# Minibinder design review: Gamma-butyrobetaine hydroxylase-like N-terminal domain

The target is a Gamma-butyrobetaine hydroxylase-like N-terminal domain-containing protein from Lipacirellulaceae.

Target sequence: MSIISAPRDVQALRGESVLRIVWPDREDRLAFRFARGECQCAQCVNEWTGARILDPETVPLDITIEQMELVGAYAVRIHWSDGHQSGLYTWERLRKLGEQSTSSGSAS

Starting minibinder: SAERRAARRELRRIRREIRKRSPRAVKRAFIAWLRDNRDEIVKYFSDEQIDDFIRSMAKMSDKEAKEDGRIAIDMLGNYLPAKLLRAYVRKLAQ

A model of the two together, with the target as the first chain:
């Protein structure tokens, strides 16, 4: 079963442009630009096909996190510096992204 | 497996039904589904987690609840059997 519980810590490290996520068993660091490009809201992906609407190449290189707010115990909403505020990330999703980044290397 | 394939079919059906319904109807159906099927859902999630799903959905605007509810039900569908997902299809169809 995939983990659904909140991590022990989540930090927006603006000086490094990474989202640091501390799980009970590991630590993951997601580049802001990567995390922004992986948004799953209806503005970013087609909810029928799953096809990406957001072109990751259009995400500013200097994108940063303006604010994060918890949604229950299962997700975080991220307010991005490009004005995008509908970005809901479940802890399950963030865990999978961290595992993807470790095993597959950098995405452009 | 056959069970996972069945669950994925029900998730596709849920996404179709959500598209057809008003944001308010989707929000109400999600909350009612969690409440009405609690005895079965507790086999997969704690009472506290179920309450948390209900409370967080209730706090959202109707528009947010429709979009975020899709993301939440996709997550829950990774753990729940097809029969529980069919129950949600029925709630949406009411």
């Amino acid at each position: 079963m995939s983990i659904i519980s909140a991590p022990r810590d989540v930090q927006a490290l603006r000086g490094e442009s990474v989202l640091r996520i501390v799980w009970p068993d590991r630590e993951d660091r997601l580049a802001f630009r990567f995390a922004r490009g992986e948004c799953q809201c209806a503005q970013c992906v087609n909810e029928w096909t799953g096809a990406r609407i957001l072109d990751p190449e259009t995400v500013p290189l200097d994108i940063t996190i303006e604010q994060m707010e918890l949604v229950g115990a299962y997700a975080v909403r991220i307010h991005w510096s490009d004005g995008h505020q509908s970005g809901l990330y479940t802890w399950e999703r963030l865990r999978k992204l961290g595992e993807q980044s470790t095993s597959s290397g950098s995405a452009s | 497996s056959a069970e996972r394939r069945a669950a994925r079919r029900e998730l596709r059906r849920i996404r179709r039904e959500i598209r057809k319904r008003s944001p308010r109807a989707v929000k109400r159906a999600f909350i009612a589904w969690l409440r009405d099927n609690r005895d079965e859902i507790v086999k997969y999630f704690s009472d506290e987690q179920i309450d948390d799903f209900i409370r967080s959905m209730a706090k959202m605007s109707d528009k947010e609840a429709k979009e975020d509810g899709r993301i939440a039900i996709d997550m829950l569908g990774n753990y729940l059997p097809a029969k529980l997902l069919r129950a949600y299809v029925r709630k949406l169809a009411q």

All structures and binding changes described here are computational predictions, not experimental observations.

## Helix 4 and neighbouring positions

For round 1, consider binder Glu67 to Asp, which is predicted to improve binding. In helix 4, Glu67 hydrogen-bonds to the backbone of target Ala42, whereas the shorter Asp holds no lasting contact. Meanwhile, binder Phe45, Met75 and Tyr79 pick up target Ile3, and Phe45 leaves target Ile4. The benefit may come from this repacking. The variant becomes the template, the best design so far, on which further mutations are made.

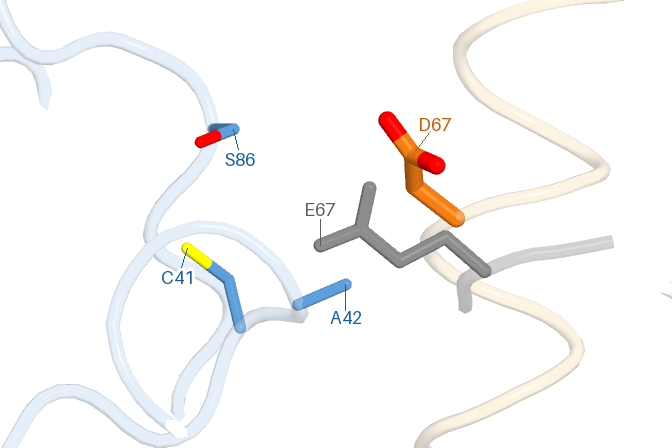
Binder Glu67 to Asp beside target Cys41, Ala42 and Ser86, with the old side chain gray, the new one orange and target residues blue. Each close-up shows one of several predicted models, with close polar atoms joined by dashes; the discussion ignores those that don't recur across predictions.

Round 2 changes binder Met75 to Trp, and the variant's predicted affinity decreases. Met75, in helix 4, rests on target Ile3 and Thr90. Trp keeps Ile3 and gains a hydrogen bond to target Glu92, but loses Thr90. A rigid indole probably fits this surface less well than flexible Met, so the template keeps Met75.

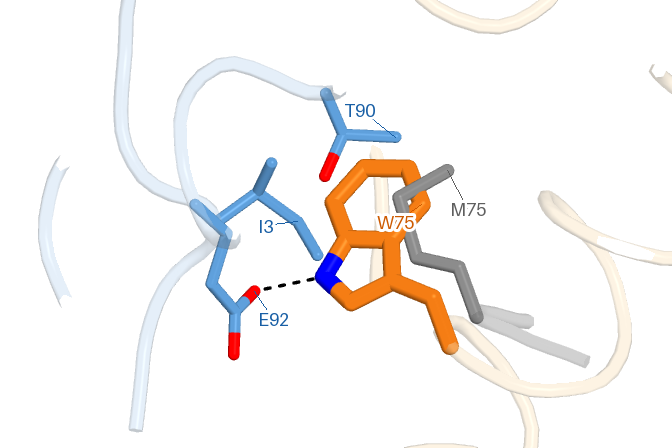
Binder Met75 to Trp, with target Ile3, Thr90 and Glu92.

In round 3, the binder bearing Phe53 to Tyr and Ile71 to Val is predicted to underperform the template by a wide margin. Phe53 in helix 3 lies against target Tyr74, and Ile71 in helix 4 against target Leu88. The variant cannot be placed reliably. An added hydroxyl or a missing methyl could each disturb nonpolar packing, and both mutations are dropped.

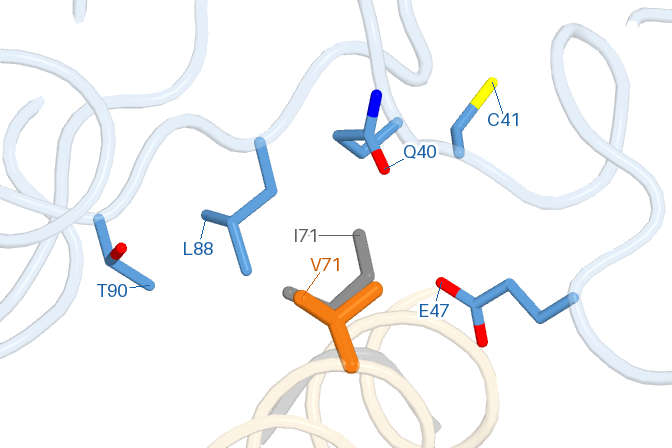
Binder Ile71 to Val, overlaid on the earlier pose, near target Gln40, Cys41, Leu88 and Thr90.

Following binder Asp47 to Ala and Asp74 to Lys in round 4, the complex shows impaired predicted binding. Neither Asp47 in helix 3 nor Asp74 in helix 4 has a stable partner on the target. Ala adds none, and Lys only grazes target Gln40. Binder Met75 trades target Ile3 for Glu92, and binder Tyr79 loses target Ser2. These indirect changes may account for the decline. Both aspartates stay.

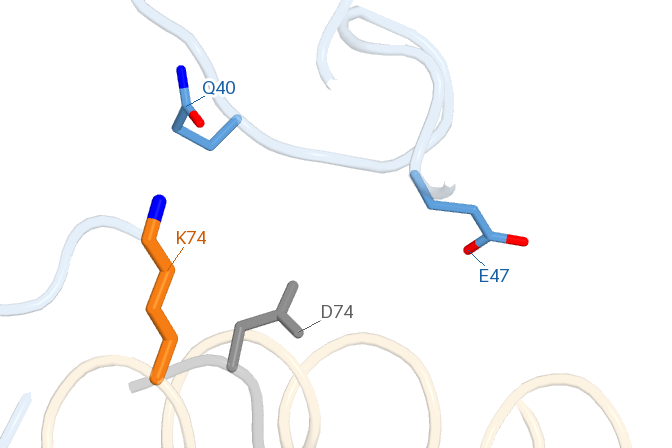
Binder Asp74 to Lys, with target Gln40 and Glu47.

## Around the target's Ile3, Tyr74 and Arg77

For round 5, consider binder Phe45 to Trp, which is expected to worsen binding. Phe45 sits in the loop before helix 3 and covers target Ile3. With Trp, the binder's position becomes uncertain, suggesting that this spot needs a particular fit as well as a hydrophobic ring. Phe45 is retained.

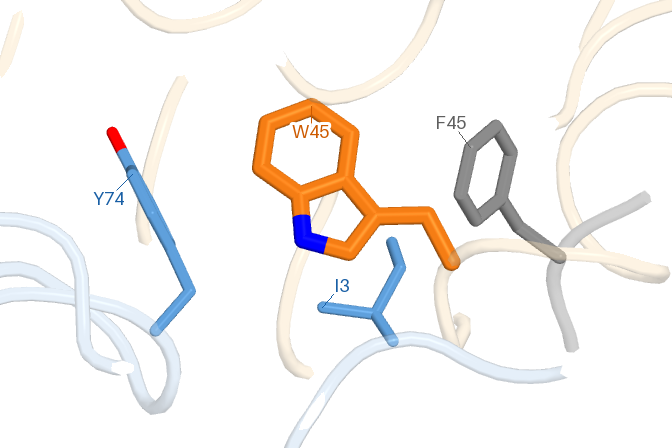
Binder Phe45 to Trp, with target Ile3 and Tyr74.

Round 6 takes binder Glu64 to Ala, and computed affinity falls. Both side chains only brush target Arg77 from helix 4, so the contacts do not explain the loss. Removing a negative charge near the arginine is one possible cost. The template is unchanged.

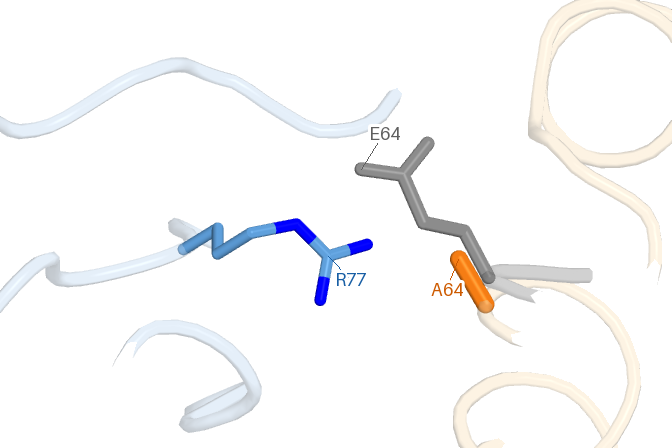
Binder Glu64 to Ala, with target Arg77.

The round 7 binder, bearing Phe53 to Trp and Asp68 to Met, does far worse than the template in the prediction. Asp68, in helix 4, forms a salt bridge with target Arg77 and touches target Leu88. Met cannot supply that charge, while Trp adds bulk where Phe53 meets target Tyr74. No dependable arrangement emerges, and either mutation could be responsible. Neither is kept.

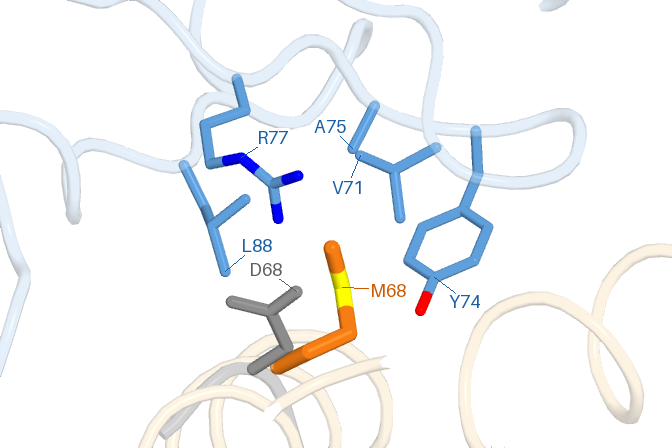
Binder Asp68 to Met, with target Val71, Tyr74, Arg77 and Leu88.

## Helix 3 and the loop before it

Following binder Asp52 to Gln in round 8, modelled binding is impaired. Asp52, in helix 3, nestles against target Gly72 and Ala73 and hydrogen-bonds to the Ala73 backbone. Gln leaves the binding geometry unresolved. It can also form hydrogen bonds, but is longer and neutral, so a short carboxylate probably suits this loop better. Asp52 stays.

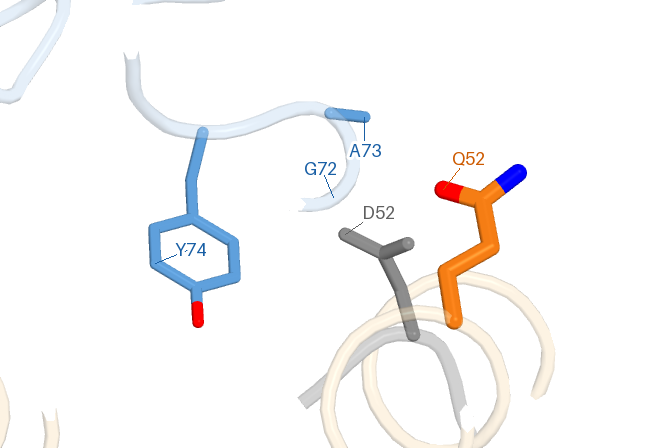
Binder Asp52 to Gln, superimposed on the earlier pose, with target Gly72, Ala73 and Tyr74.

For round 9, consider binder Phe45 to Glu, which is predicted to worsen binding sharply. A charge replaces the ring that covers target Ile3, and the binder finds no well-defined position. Together with the Trp result, this suggests that both size and nonpolar character matter here. The mutation is discarded.

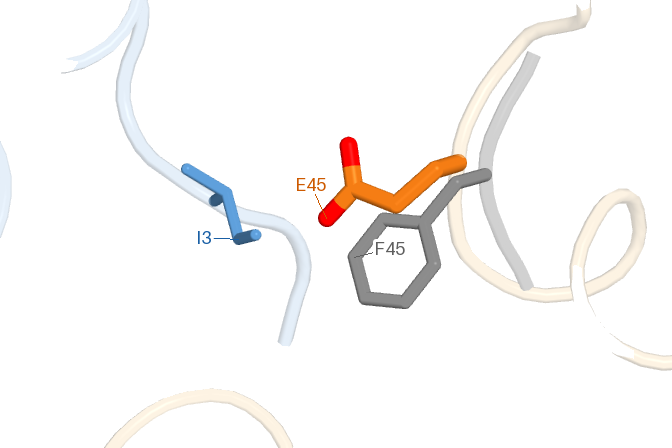
Binder Phe45 to Glu, placed on the earlier pose, with target Ile3.

Round 10 combines binder Asp52 to Arg with Ile71 to Ala, and predicted affinity drops steeply. Arg reverses the charge beside the backbone of target Ala73, while Ala removes most of the side chain that meets target Leu88. The resulting complex is too uncertain to read, and the two effects cannot be separated. The template stands.

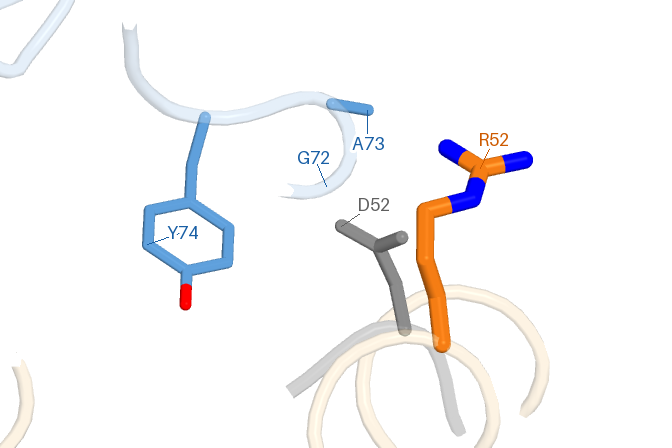
Binder Asp52 to Arg, overlaid on the earlier pose, with target Gly72, Ala73 and Tyr74.

In round 11, the binder bearing Phe45 to Tyr and Phe53 to Tyr is computed to fall far short of the template. The two rings, which contact target Ile3 and Tyr74 respectively, each gain a hydroxyl, and no convincing placement results. Burying a hydroxyl without a partner may be costly, although neither mutation is tested alone. Both phenylalanines remain.

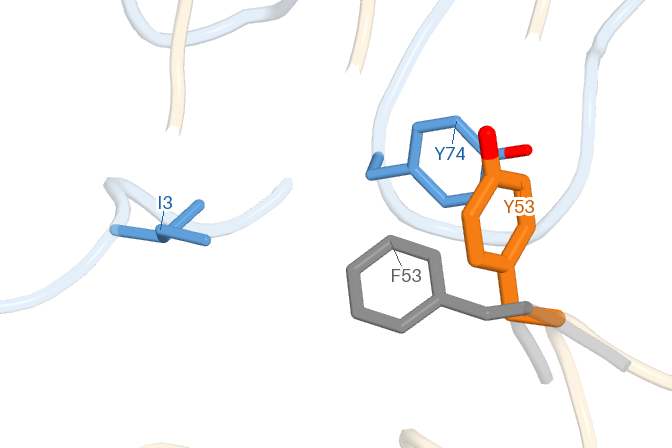
Binder Phe53 to Tyr, set on the earlier pose, with target Ile3 and Tyr74.

Following binder Asp52 to Ile in round 12, the complex shows severely impaired predicted binding. Its geometry is again unreliable. The Ile side chain cannot hydrogen-bond to the backbone of target Ala73, which may explain why it fares worse than Gln. Asp52 is retained.

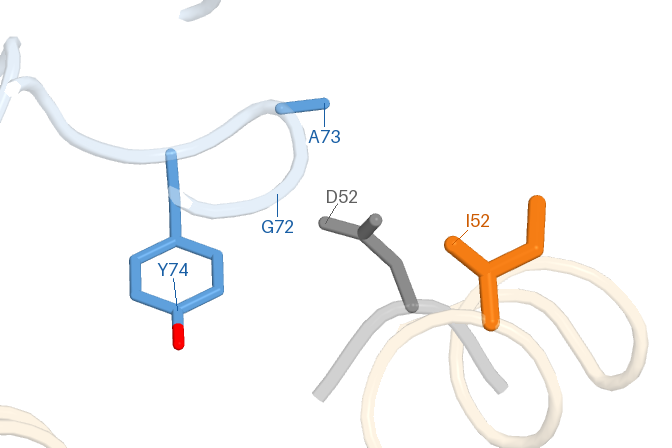
Binder Asp52 to Ile, superimposed on the earlier pose, with target Gly72, Ala73 and Tyr74.

For round 13, consider binder Asp52 to Arg with Arg70 to Met, a pair expected to worsen binding greatly. Arg70, in helix 4, lies against target Glu47, and Met removes the positive charge beside that acid. The variant has no trustworthy binding mode. Earlier results make the loss of Asp52 a likely contributor, leaving the effect of Met70 unknown. Neither mutation is carried forward.

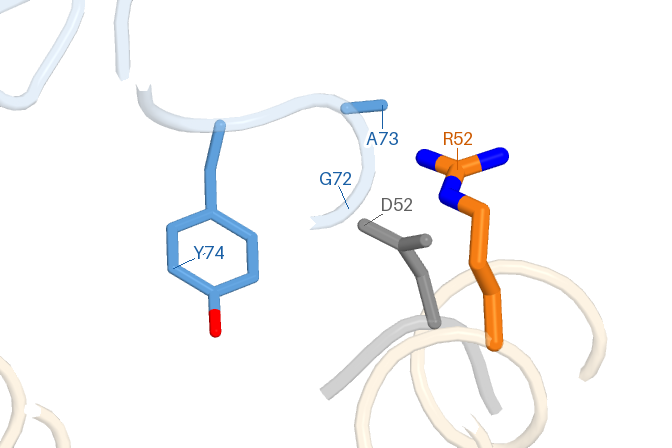
Binder Asp52 to Arg, placed on the earlier pose, with target Gly72, Ala73 and Tyr74.

## Across helices 2, 3 and 4

Round 14 pairs binder Ser56 to Tyr with Asp68 to Glu, and modelled affinity decreases greatly. Ser56, in helix 3, touches and hydrogen-bonds to target Tyr74, while Asp68 pairs with target Arg77. Both replacements are larger and could crowd the interface, but the variant's placement is too doubtful to tell. Both are dropped.

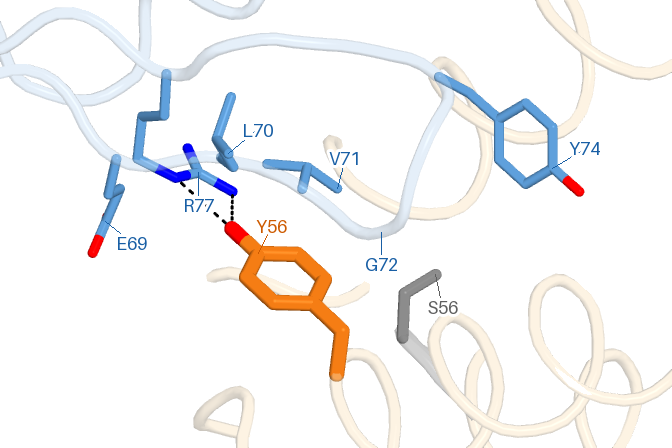
Binder Ser56 to Tyr, with target Val71, Gly72, Tyr74 and Arg77.

In round 15, the binder bearing Lys27 to Arg is predicted to outperform the template by a wide margin. Neither side chain makes sustained contact with the target from helix 2. Elsewhere, binder Glu64 gains packing and a salt bridge with target Arg77, and binder Met75 reaches target Glu92. Binder Ser56 loses its hydrogen bond to target Tyr74, and binder Tyr79 leaves target Ile3. The effect appears indirect, perhaps through how the helices settle, and the contacts do not explain its size. This variant becomes the template.

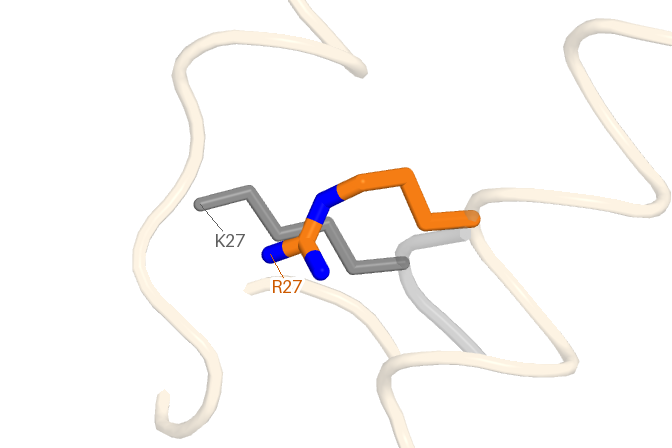
Binder Lys27 to Arg, with no target residue near enough to draw.

Following binder Gln49 to Phe and Met75 to His in round 16, predicted binding is heavily impaired. Gln49, in helix 3, only skims target Ile3, whereas Met75 now spans target Tyr74, Thr90 and Glu92. The variant cannot be positioned with confidence. As with Trp, a rigid ring may be a poor substitute for Met75, though Phe49 could also contribute. Neither is kept.

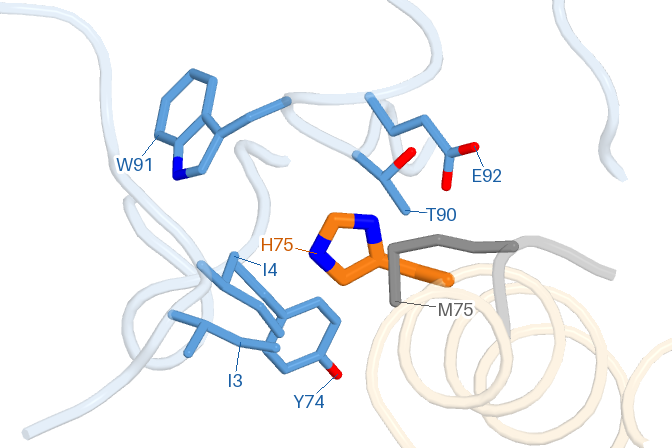
Binder Met75 to His, with target Ile3, Tyr74, Thr90 and Glu92.

For round 17, consider binder Asp68 to Glu alone, which is computed to worsen binding markedly. The charge is preserved, yet the complex no longer has a well-defined arrangement. Pairing with target Arg77 while fitting against target Leu88 seems to require the shorter acid. This mutation could also account for round 14, so that round says little about Tyr56. Asp68 stays.

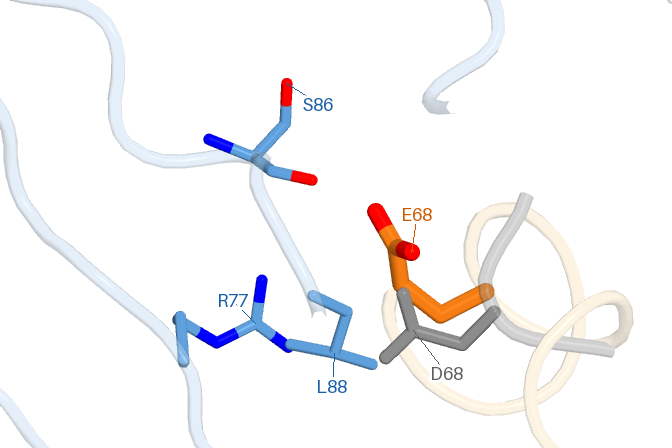
Binder Asp68 to Glu, with target Arg77, Ser86 and Leu88.

Round 18 introduces binder Glu64 to Tyr and Asn78 to His, and predicted affinity is roughly maintained. Tyr gives up the salt bridge to target Arg77, but lies against Arg77 and Ser86 and removes a like-charge approach to target Glu69. In helix 4, His78 only grazes target Glu92, to which Asn78 hydrogen-bonds. Binder Phe53 and Tyr79 gain target Ile3. Gains and losses may cancel, and the template stays as it is.

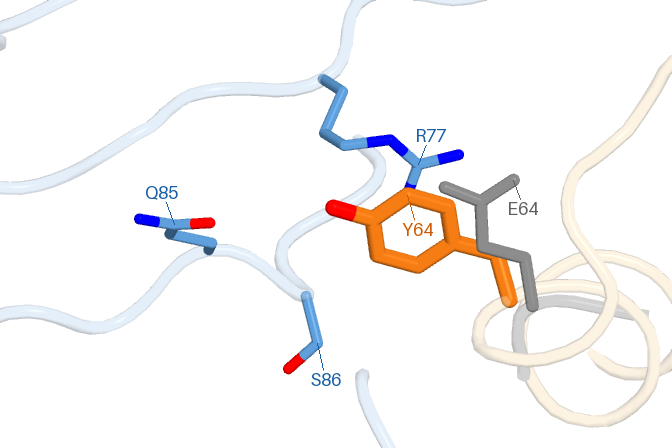
Binder Glu64 to Tyr, with target Arg77, Gln85 and Ser86.

In round 19, the binder bearing Ser56 to Thr and Glu64 to His is predicted to outperform the template. Ser56 has only glancing contact with target Val71, Gly72 and Tyr74, while Thr, with its extra methyl, packs against them. His64 stays against target Arg77, exchanges the salt bridge for a hydrogen bond and removes the negative charge near target Glu69. Binder Tyr79 regains target Ile3, and binder Met75 loses target Glu92. Either mutation may supply the benefit, and both are kept.

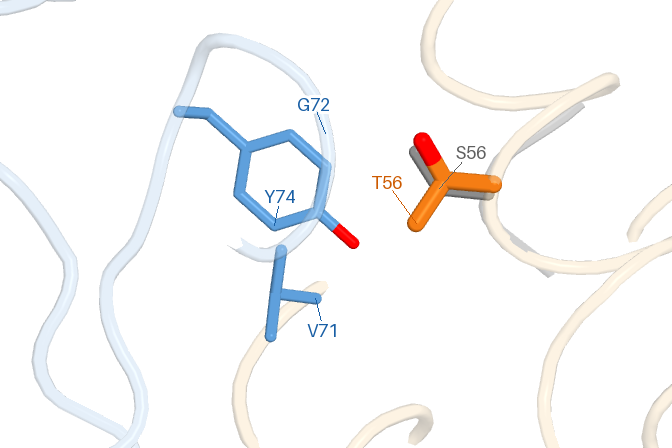
Binder Ser56 to Thr, with target Val71, Gly72 and Tyr74.

## The assembled interface

The best design carries Lys27 to Arg, Ser56 to Thr, Glu64 to His and Glu67 to Asp. It is predicted to bind far better than the starting design, with a confidently modelled interface.

Final minibinder: SAERRAARRELRRIRREIRKRSPRAVRRAFIAWLRDNRDEIVKYFSDEQIDDFIRTMAKMSDKHAKDDGRIAIDMLGNYLPAKLLRAYVRKLAQ

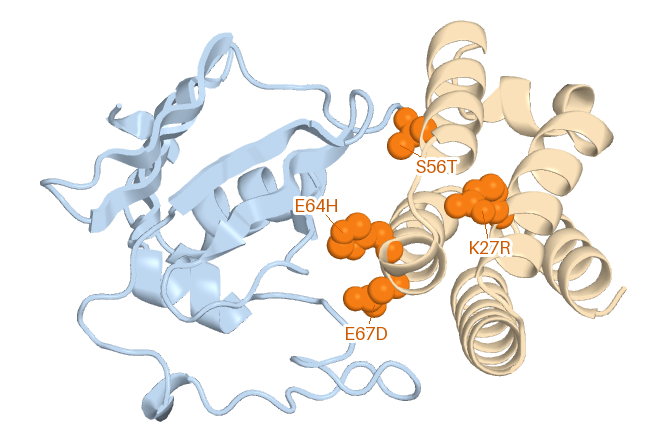
The whole final complex, with the target pale blue, the binder pale orange and side chains that differ from the start shown as orange spheres.

## What this target wants from a binder

The predictions favor closely fitted nonpolar side chains: binder Phe45 and Phe53 over target Ile3 and Tyr74, Met75 across target Ile3, Tyr74 and Thr90, and Ile71 against target Gln40 and Leu88. Single mutations support Phe45 and Met75, whereas Phe53 and Ile71 are changed only in pairs.

They also favor short acids. Binder Asp52 meets the backbone of target Ala73, and Asp68 pairs with target Arg77. Asp67 reaches the backbone of target Ala42 in the final complex, although it lacks that bond when first introduced.

Around these, the favored combination is a small Thr56 against target Val71, Gly72 and Tyr74, His64 against target Arg77, and Arg27 away from the interface. Binder Arg16 on target Trp48, Arg70 on target Gln40 and Glu47, and Tyr79 on the target's N-terminus and Glu92 complete the modelled interface, but none is tested alone.

On the binder, the predictions argue against Trp at 45 or 75, an acid at 45, Ala at 64, and replacing Asp52 or Asp68. Even conservative swaps need care, since lengthening Asp68 to Glu brings a large predicted loss.